Client: The target is the flagellar assembly factor FliW from Sediminibacillus, possibly a single domain of it. The binder is a 94-residue minibinder. I want to go through its swaps one at a time, each judged against the parent, meaning the best design so far.
Target sequence: MKIQTKYIGSVEVDQNETIEFPQGIPGFNAEREFILLDFPENPVFQIMQSVKNQQLAFIVTNPFHFRSDYDIDLDRSLVETLEIQQEGDVVILSILSLKDPFEKSTMNLQAPIVVNMTKRKGKQFITNKKDYSTREPLIAAASSKEKED
Starting binder: MKIKEKEKKPPFFILYKIGKSSVVLMLAYTKKGEIQAVIYSKEGQESAKNEEELEKVAKEIKEYYNLSEKSFEKLKKEFLKEFKEFKEEFEKEQ

Structure prediction before any mutation:
């Protein structure tokens, strides 16, 4: 099927690649179908695009790339809702807010998106561990060097 | 259920301060295991898959920030050094 996207135009996708959000996303409860798309020329970011709403897309990333000690524990209710059968089913995504200059960009570590990639079901989950921020600085958490000219 | 990250080489960032401005070099792997550089400047995002493309981006940065030849050559040398070191580290993990 062909969908219209916010950032990369019209994209041909297979319907079995869509991810169901049975409860939508907070603030967007009517949006129940999303697709993960590659970010152009950037292997670290992805686009989580609403299938039905061209204007609704989130830029996302794997938070463990930036915080290897990221502590997330899925409760039983979430595991049952997403039909998770094993740890290998699960992908964790953090929503990004990209800024100019880029080093001011942030990620939401408090409310990650949890996806069962086998059953293709997802939910935005609010972690109750640690004081994670919804606006965690992206670069300060990553492997980095700082140089002056 | 605790979720653990499987081992993968994380992206690596180098922040270059240029006066009151900045350029960020991000080095990462594609899903196919290929190295890619992403460069953030005041003109936006650019990418490079190899040293030749990275040199071209460095030349664009020179123009964007009106760098002296000395500053440009230093920046280019640093880009290439970091790219090569990151690529060598990945090859060791193969």
């Amino acid at each position: 099927m062909k969908i219209q996207t916010k950032y990369i135009g019209s994209v041909e996708v297979d319907q079995n690649e869509t991810i169901e959000f049975p409860q939508g996303i907070p603030g967007f409860n009517a949006e129940r179908e999303f697709i993960l798309l590659d970010f152009p020329e950037n292997p670290v970011f992805q686009i989580m695009q609403s299938v039905k709403n061209q204007q609704l897309a989130f830029i996302v990333t794997n938070p463990f790339h930036f915080r290897s000690d990221y502590d997330i524990d899925l409760d039983r209710s979430l595991v049952e809702t997403l039909e998770i059968q094993q740890e290998g089913d699960v992908v964790i995504l953090s929503i990004l807010s990209l800024k100019d200059p880029f080093e001011k960009s942030t990620m939401n570590l408090q409310a990650p998106i949890v996806v069962n990639m086998t059953k293709r079901k997802g939910k935005q989950f609010i972690t109750n561990k640690k004081d994670y921020s919804t606006r965690e600085p992206l670069i300060a958490a990553a492997s980095s060097k700082e140089k002056e000219d | 259920m605790k979720i653990k990250e499987k081992e993968k080489k994380p992206p690596f960032f180098i922040l270059y301060k240029i006066g009151k401005s900045s350029v960020v070099l991000m080095l990462a792997y594609t899903k196919k295991g290929e190295i890619q550089a992403v460069i953030y400047s005041k003109e936006g995002q650019e990418s490079a898959k190899n040293e030749e493309e990275l040199e071209k981006v460095a030349k664009e940065i020179k123009e964007y920030y009106n760098l002296s030849e000395k500053s440009f050559e230093k920046l280019k040398k640093e880009f290439l050094k970091e790219f090569k070191e990151f690529k060598e580290e990945f090859e060791k993990e193969q």
How does the starting design sit?

Consultant: All of this is computed, not measured: each effect comes from comparing the interface scores that a structure prediction model gives. In the model, the binder's first strand runs beside the target's strand at Ser144 to Lys147, backbone to backbone. Its N-terminal loop reaches the target's Ile72, Leu74, Val90 and Ile92, with the binder's Lys2 bridging to Asp71. Strands 2 to 4 cover the target's loop from Pro40 to Phe45 and nearby Phe102. On helix 2, the binder's Glu78 and Glu82 face the target's Lys145 and Lys147.

Client: Assess whether Gln36Arg, on strand 3, damages binding to the target.

Consultant: It doesn't; predicted binding is stable, and the parent stays. Gln36's side chain H-bonds to the backbone of the target's Glu41 and touches Glu41 and Pro43. Arg36 keeps only Pro43. Elsewhere, the binder's Glu7 gains H-bonds to the target's Asn62 and His65, which may offset the loss.

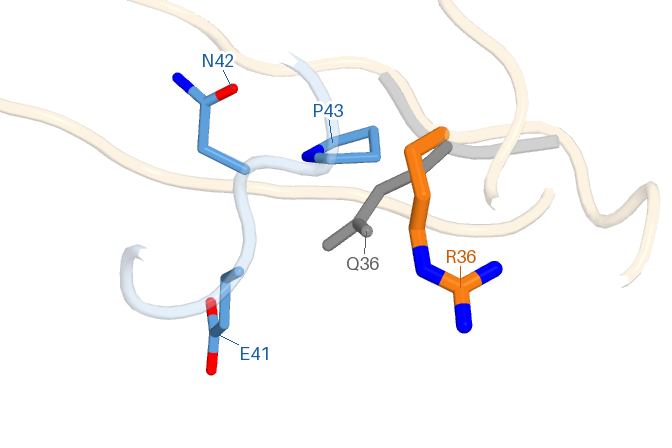
Close-up of Gln36Arg with the target's Glu41, Asn42 and Pro43; the old side chain is gray, the new one orange and the target blue. In every panel, a dashed line is a polar contact in that particular model; the description keeps to bonds found in a majority of the models.

Client: Does the Phe13Leu + Gln36Met + Tyr40Asp variant weaken or strengthen the association of the binder with the target?

Consultant: It weakens it greatly, by prediction, so the parent stays. On strand 1, Phe13 touches the target's Phe66, Phe102 and Ile139; Leu13 keeps only Phe66. Met36 still touches Glu41 and Pro43 but has no H-bond. On strand 3, Tyr40 H-bonds to the target's Asn42 and lies against Phe102, while Asp40 hardly reaches that ring. A charge beside an aromatic ring is a plausible cause, but the three swaps come together, so none can be blamed alone.

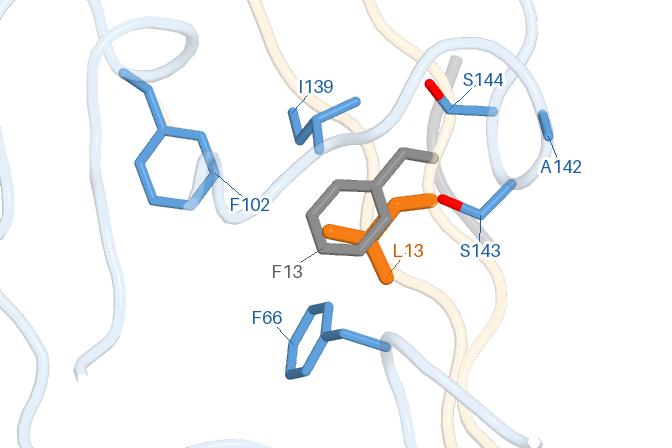
Close-up of Phe13Leu from this triple mutant, with the target's Phe66, Phe102, Ile139, Ala142, Ser143 and Ser144.

Client: Is binding to the target preserved in the Ser71Thr variant, at the start of helix 2?

Consultant: Yes, essentially preserved in the model; the parent is unchanged. Ser71 H-bonds to the target's Asp149. Thr71 loses that bond and sits only loosely near Glu148 and Asp149. Two H-bonds appear elsewhere, from the binder's Glu7 to His65 and from its Gln45 to Asn42. The two side chains are similar, both small with a hydroxyl, which fits a level result.

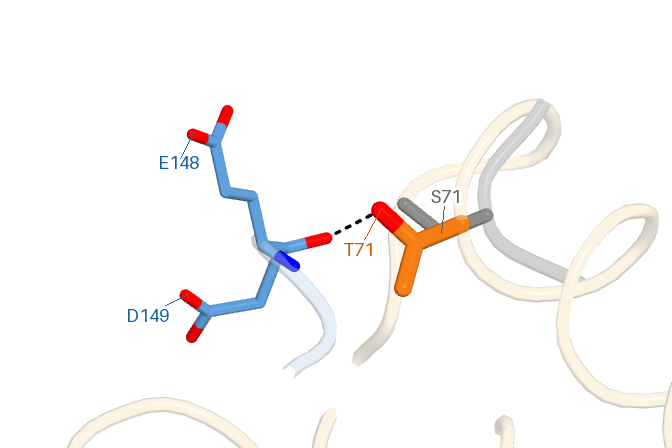
Close-up of Ser71Thr with the target's Glu148 and Asp149.

Client: Comment on whether Ile3Leu + Tyr29Arg + Glu78Tyr favours or disfavours binding to the target.

Consultant: It does neither, by prediction, and the parent stays. In the N-terminal loop, Leu3 keeps the backbone pairing with the target's Ile72 and still touches Ile72, Leu74 and Ile92. It gives up Phe64 and Val90 and meets Glu87. On strand 2, residue 29 is only loosely near Pro43 before and after. Tyr78 keeps contact with Lys147 but loses Glu78's salt bridge. Leu is as greasy as Ile, which may be why position 3 accepts it, though a level trio can hide effects that cancel.

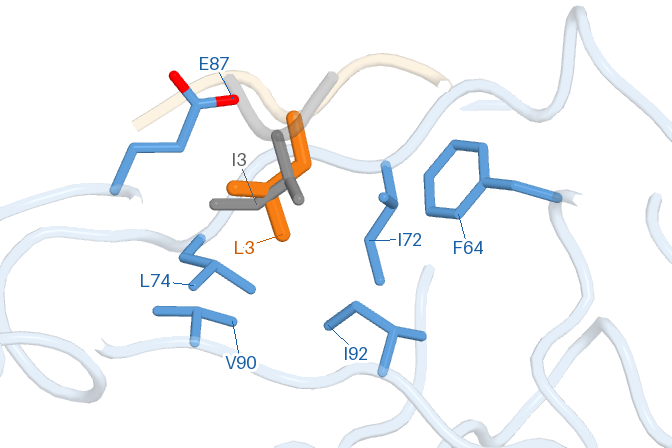
Close-up of Ile3Leu from this triple mutant, with the target's Phe64, Ile72, Leu74, Glu87, Val90 and Ile92.

Client: Sorry for my English, but I want to ask: after the Lys2Glu mutation, is the binding to the target going down?

Consultant: Yes, it goes down plainly in the prediction, and the parent keeps Lys2. This loop residue forms a salt bridge with the target's Asp71, and its backbone H-bonds to Asp73. Glu2 loses both. It finds a new salt bridge with Lys129, yet that doesn't make up the difference. Repulsion between Glu2 and Asp71, both negative, is the likely reason.

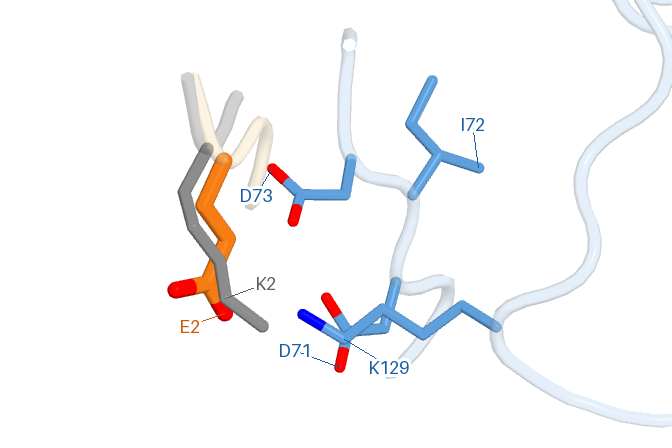
Close-up of Lys2Glu with the target's Asp71, Ile72, Asp73 and Lys129.

Client: Is Leu15Arg + Met26Val + Gln36Lys tolerated without loss of affinity?

Consultant: No, predicted affinity is largely lost, and the parent stays. Leu15 is mid-strand 1: its backbone pairs with the target's Lys145 and Lys147, and its side chain rests on Glu146. Met26, on strand 2, touches Val44. In the mutant, the model can't place any of the three residues with confidence, so there are no new contacts to compare. A long charged side chain may suit Leu15's place poorly, but the swaps aren't separated here.

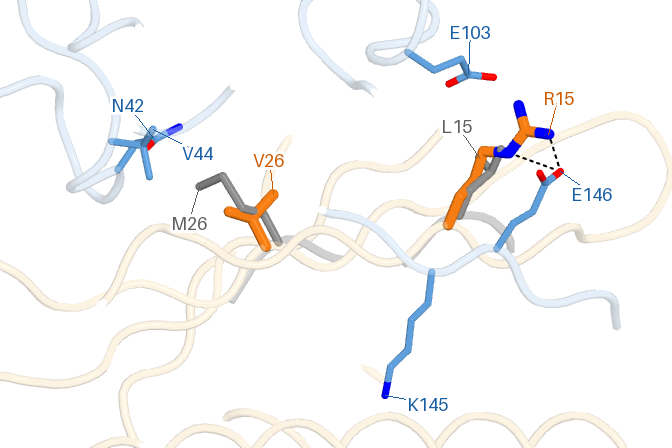
Close-up of Leu15Arg and Met26Val from this triple mutant, with the target's Asn42, Val44, Glu103, Lys145 and Glu146.

Client: Assess whether Leu15Tyr + Ala28Leu + Gln36His damages binding to the target.

Consultant: It does; predicted binding suffers heavily, and the parent stays. Leu15 and Gln36 have the roles already described, and Ala28 on strand 2 lies loosely near the target's Pro43 and Val44. Again the model gives no trustworthy position for the new residues. Tyr15 and Leu28 are both bulkier than what they replace, so crowding is possible, but neither is tested alone.

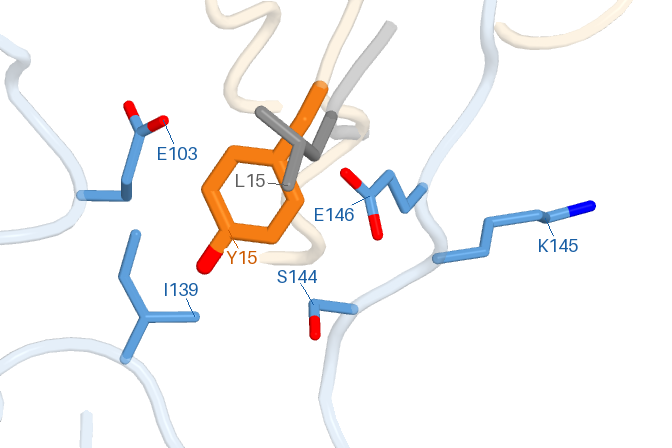
Close-up of Leu15Tyr from this triple mutant, with the target's Glu103, Ile139, Ser144, Lys145 and Glu146.

Client: Does the Leu15Pro variant weaken or strengthen the association of the binder with the target?

Consultant: It weakens it greatly, by prediction, and this time one swap is responsible. The parent keeps Leu15, with its backbone pairing to the target's Lys145 and Lys147. The model can't settle on a placement for Pro15. Proline lacks the backbone N–H of other residues and fits badly in a paired strand, which probably explains the drop.

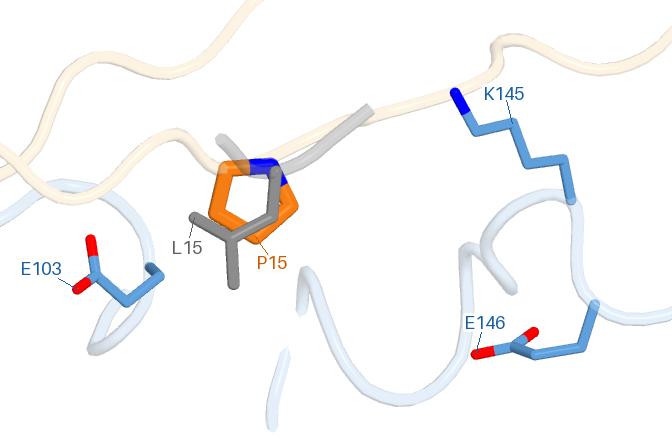
Close-up of Leu15Pro with the target's Glu103, Lys145 and Glu146.

Client: Is binding to the target preserved in the Phe13Leu variant, with that swap now alone?

Consultant: Preserved and improved, by prediction, so Phe13Leu is carried forward into a new parent. Leu13 keeps the target's Phe66 and Ile139 but loses Phe102, and the backbone pairing with Ser143 and Lys145 isn't seen in this model. The binder's Lys6 gains H-bonds to the backbone of Glu87 and Val90, and its Glu7 now touches His65. The contacts at position 13 itself don't explain the gain; perhaps the smaller side chain simply fits more easily. Phe13Leu alone, then, doesn't account for the earlier triple mutant's fall.

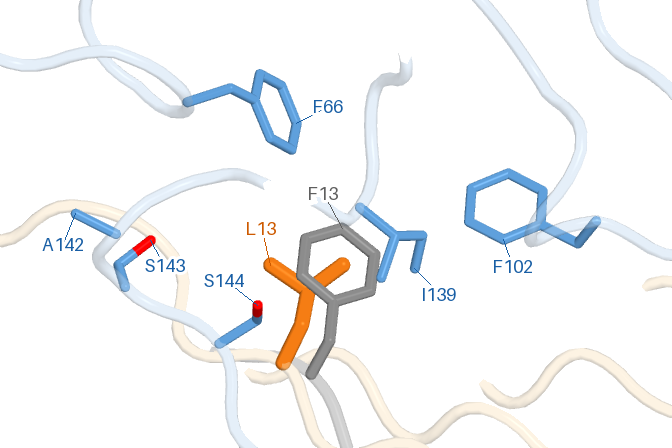
Close-up of Phe13Leu as a single swap, with the target's Phe66, Phe102, Ile139, Ala142, Ser143 and Ser144.

Client: Comment on whether Lys17Asn + Ser22His + Tyr40Leu favours or disfavours binding to the target.

Consultant: It disfavours binding strongly in the prediction, and the parent stays. At the end of strand 1, Lys17 pairs through its backbone with the target's Lys147 and Asp149. Asn17 keeps Asp149, loses Lys147 and H-bonds to Glu148. On strand 2, Ser22 H-bonds to Glu103, a bond His22 doesn't make. Leu40 still touches Phe102 but loses the H-bond to Asn42. Losing Lys17's positive charge near acidic Glu146 and Glu148 may hurt, but the shares of the three can't be told apart.

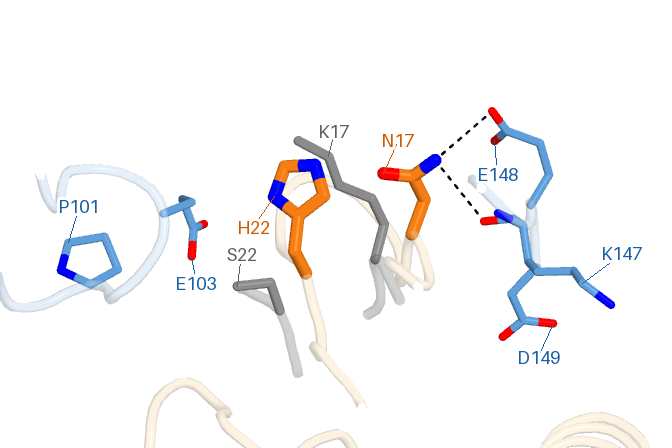
Close-up of Lys17Asn and Ser22His from this triple mutant, with the target's Pro101, Glu103, Lys147, Glu148 and Asp149.

Client: Sorry for my English, but I want to ask: after the Tyr40Phe mutation, is the binding to the target going down?

Consultant: No, it goes up instead, plainly, in the prediction. Tyr40Phe joins Phe13Leu in the new parent. Phe40 gives up the H-bond to the target's Asn42, keeps Phe102 and adds Phe45. A ring without a hydroxyl probably suits these two greasy aromatic neighbours better.

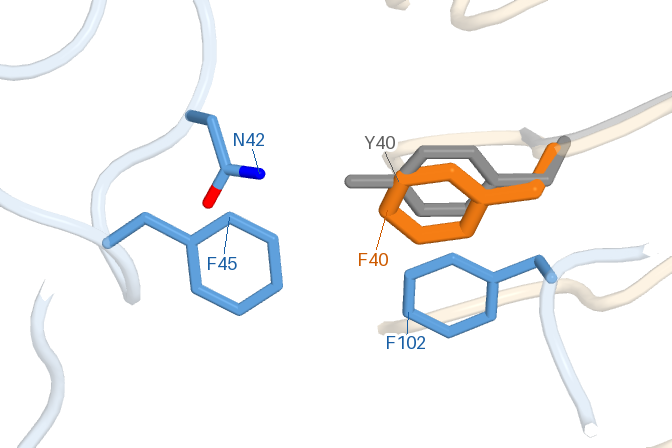
Close-up of Tyr40Phe with the target's Asn42, Phe45 and Phe102.

Client: Is Glu78Gln, on helix 2, tolerated without loss of affinity?

Consultant: Yes, tolerated with predicted affinity unchanged, and the parent keeps Glu78. Glu78 forms a salt bridge with the target's Lys147; Gln78, having no charge, only touches it. Some strand 1 contacts also drop out, including the binder's Lys17 bridge to Glu146. Glu82, nearby on the same helix, also faces Lys147 and may cover for the lost charge.

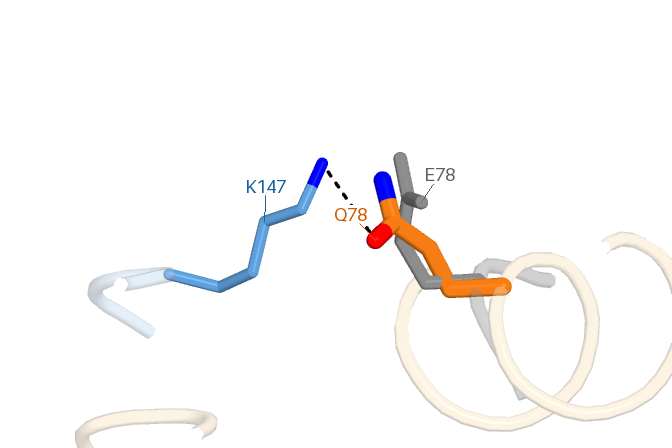
Close-up of Glu78Gln with the target's Lys147.

Client: Assess whether Met1His + Ala28Glu + Ser71Arg damages binding to the target.

Consultant: It does; predicted binding suffers heavily, and the parent stays. Met1's backbone H-bonds to the target's Asp73 and pairs with Leu74, while its side chain touches Ile84. Ala28 is loosely near Pro43 and Val44, and Ser71 near Asp149. The model loses its confident placement of all three, so the contacts can't say which swap does the harm.

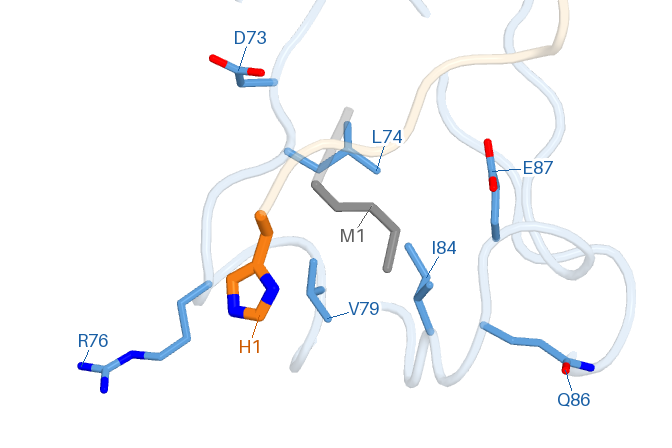
Close-up of Met1His from this triple mutant, with the target's Asp73, Leu74, Arg76, Val79, Ile84, Gln86 and Glu87.

Client: Does the Glu5Asn + Ile18Leu + Ile35Leu variant weaken or strengthen the association of the binder with the target?

Consultant: It strengthens it plainly, by prediction, and all three swaps are carried forward. In the N-terminal loop, Asn5 stays against the target's Phe64, as Glu5 does, and its side chain adds an H-bond to the backbone of Ser68. Residues 18 and 35, on strands 1 and 3, have no lasting contact with the target before or after. The new H-bond may help, but the credit can't be divided among the three.

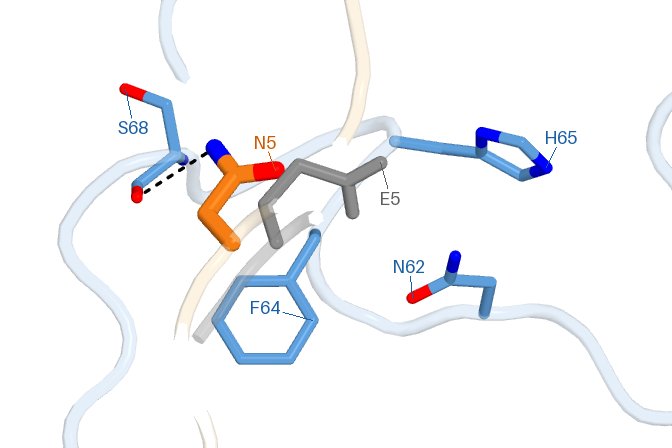
Close-up of Glu5Asn from this triple mutant, with the target's Asn62, Phe64, His65 and Ser68.

Client: Is binding to the target preserved in the Glu7Lys + Phe12Glu + Gln45Met variant?

Consultant: No, it's plainly reduced in the prediction, and the parent stays. In the loop, Glu7 H-bonds to the target's His65; Lys7 makes no stable contact. Opening strand 1, Phe12 touches Ser143, Ser144 and Lys145, while Glu12 keeps only Lys145, through a salt bridge. On strand 4, Gln45 H-bonds to Asn42 and to the backbone of Pro40. Met45 loses both and touches Phe39, Asn42 and Phe45 instead. The lost H-bonds may outweigh the new contacts, but no single swap can be blamed.

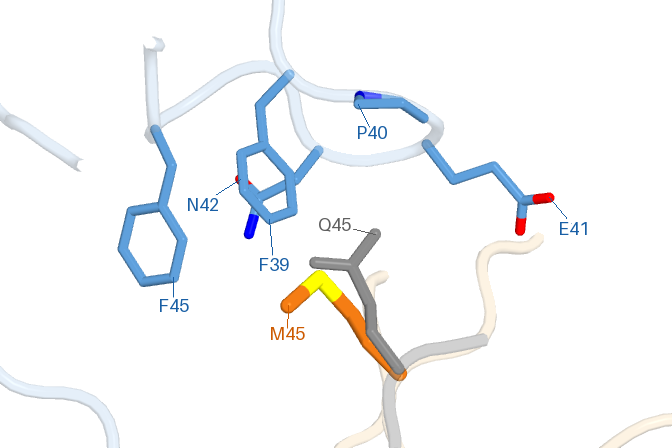
Close-up of Gln45Met from this triple mutant, with the target's Phe39, Pro40, Glu41, Asn42 and Phe45.

Client: Comment on whether Thr30Asn, on strand 2, favours or disfavours binding to the target.

Consultant: It does neither, by prediction, so the parent keeps Thr30. Both residues touch the target's Pro43. Elsewhere, the binder's Lys31 gains a salt bridge with Asp38 while its Ser47 loses an H-bond to Glu41. The swap exchanges one small polar side chain for another, in keeping with a level result.

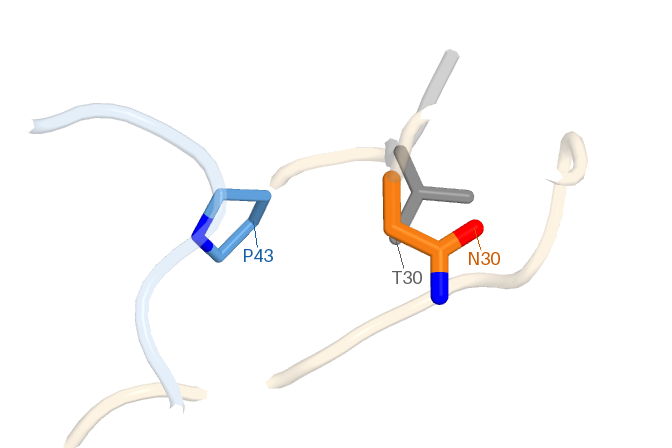
Close-up of Thr30Asn with the target's Pro43.

Client: Sorry for my English, but I want to ask: after the Glu85Lys mutation, is the binding to the target going down?

Consultant: No, it stays level in the prediction, and the parent is unchanged. Residue 85 is further along helix 2 and makes no lasting contact with the target as Glu or as Lys. Even a reversed charge probably matters little at that distance.

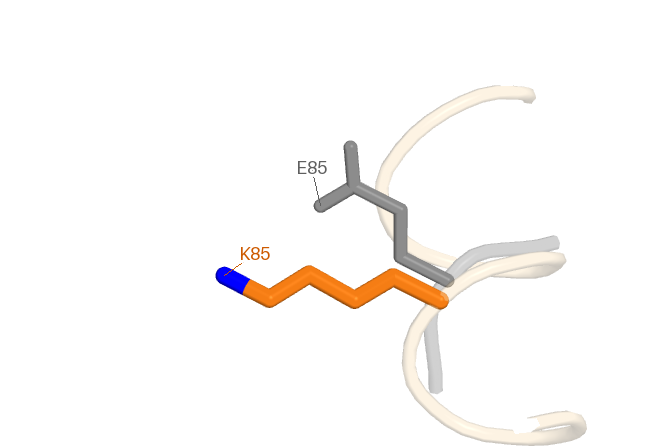
Close-up of Glu85Lys, with no target residue near enough to be drawn.

Client: Is Glu43Lys tolerated without loss of affinity?

Consultant: Yes, tolerated with predicted affinity unchanged, and the parent keeps Glu43. This residue is in a loop between strands 3 and 4, away from the target, and neither side chain makes a stable contact. Distance is again the likely reason.

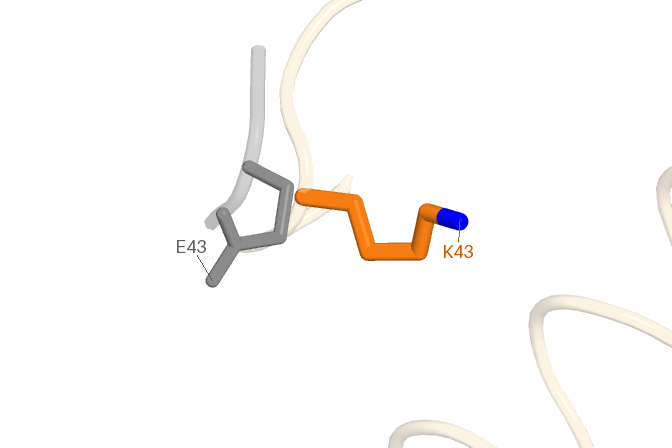
Close-up of Glu43Lys, with no target residue near enough to be drawn.

Client: That is the last mutant. Which design is the overall best?

Consultant: The parent carrying Glu5Asn, Phe13Leu, Ile18Leu, Ile35Leu and Tyr40Phe. It is predicted to be far better than the start, with a confidently modelled interface. Whether it really binds is unknown.
Final binder: MKIKNKEKKPPFLILYKLGKSSVVLMLAYTKKGELQAVIFSKEGQESAKNEEELEKVAKEIKEYYNLSEKSFEKLKKEFLKEFKEFKEEFEKEQ

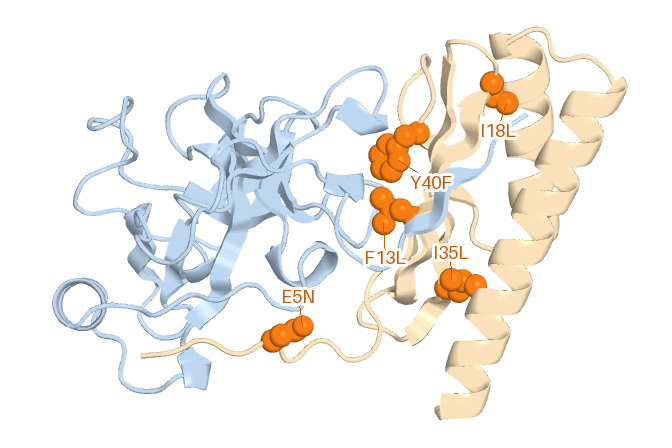
The whole final complex, with the target pale blue, the binder pale orange and the side chains that differ from the start shown as orange spheres.

Client: So what does this target want from a binder?

Consultant: The predictions favour a first strand that pairs cleanly with the target's Ser143 to Lys147. Leu belongs at position 15: Pro alone ruins the predicted binding, and Arg and Tyr fail in company. Position 13 prefers Leu to the larger Phe. In the N-terminal loop, position 2 wants a positive charge for Asp71, not a negative one, and position 3 a greasy side chain for Ile72, Leu74 and Ile92. Position 40 favours Phe, against Phe45 and Phe102. Asp and Leu there appear only in failing groups, so their own effects stay open.

Some lessons are less certain. Asn5 looks useful through Ser68, but arrives with two other swaps. Keeping Glu7, Phe12, Lys17, Ser22 and Gln45 is prudent, since changes there are tested only in losing groups. Acidic side chains on helix 2 suit Lys145 and Lys147, though position 78 accepts Gln. Positions 30, 43 and 85 tolerate the single swaps tried, as do 36 with Arg and 71 with Thr, so they offer little to gain from those changes. Above all, avoid proline in the pairing strand and a negative charge facing Asp71.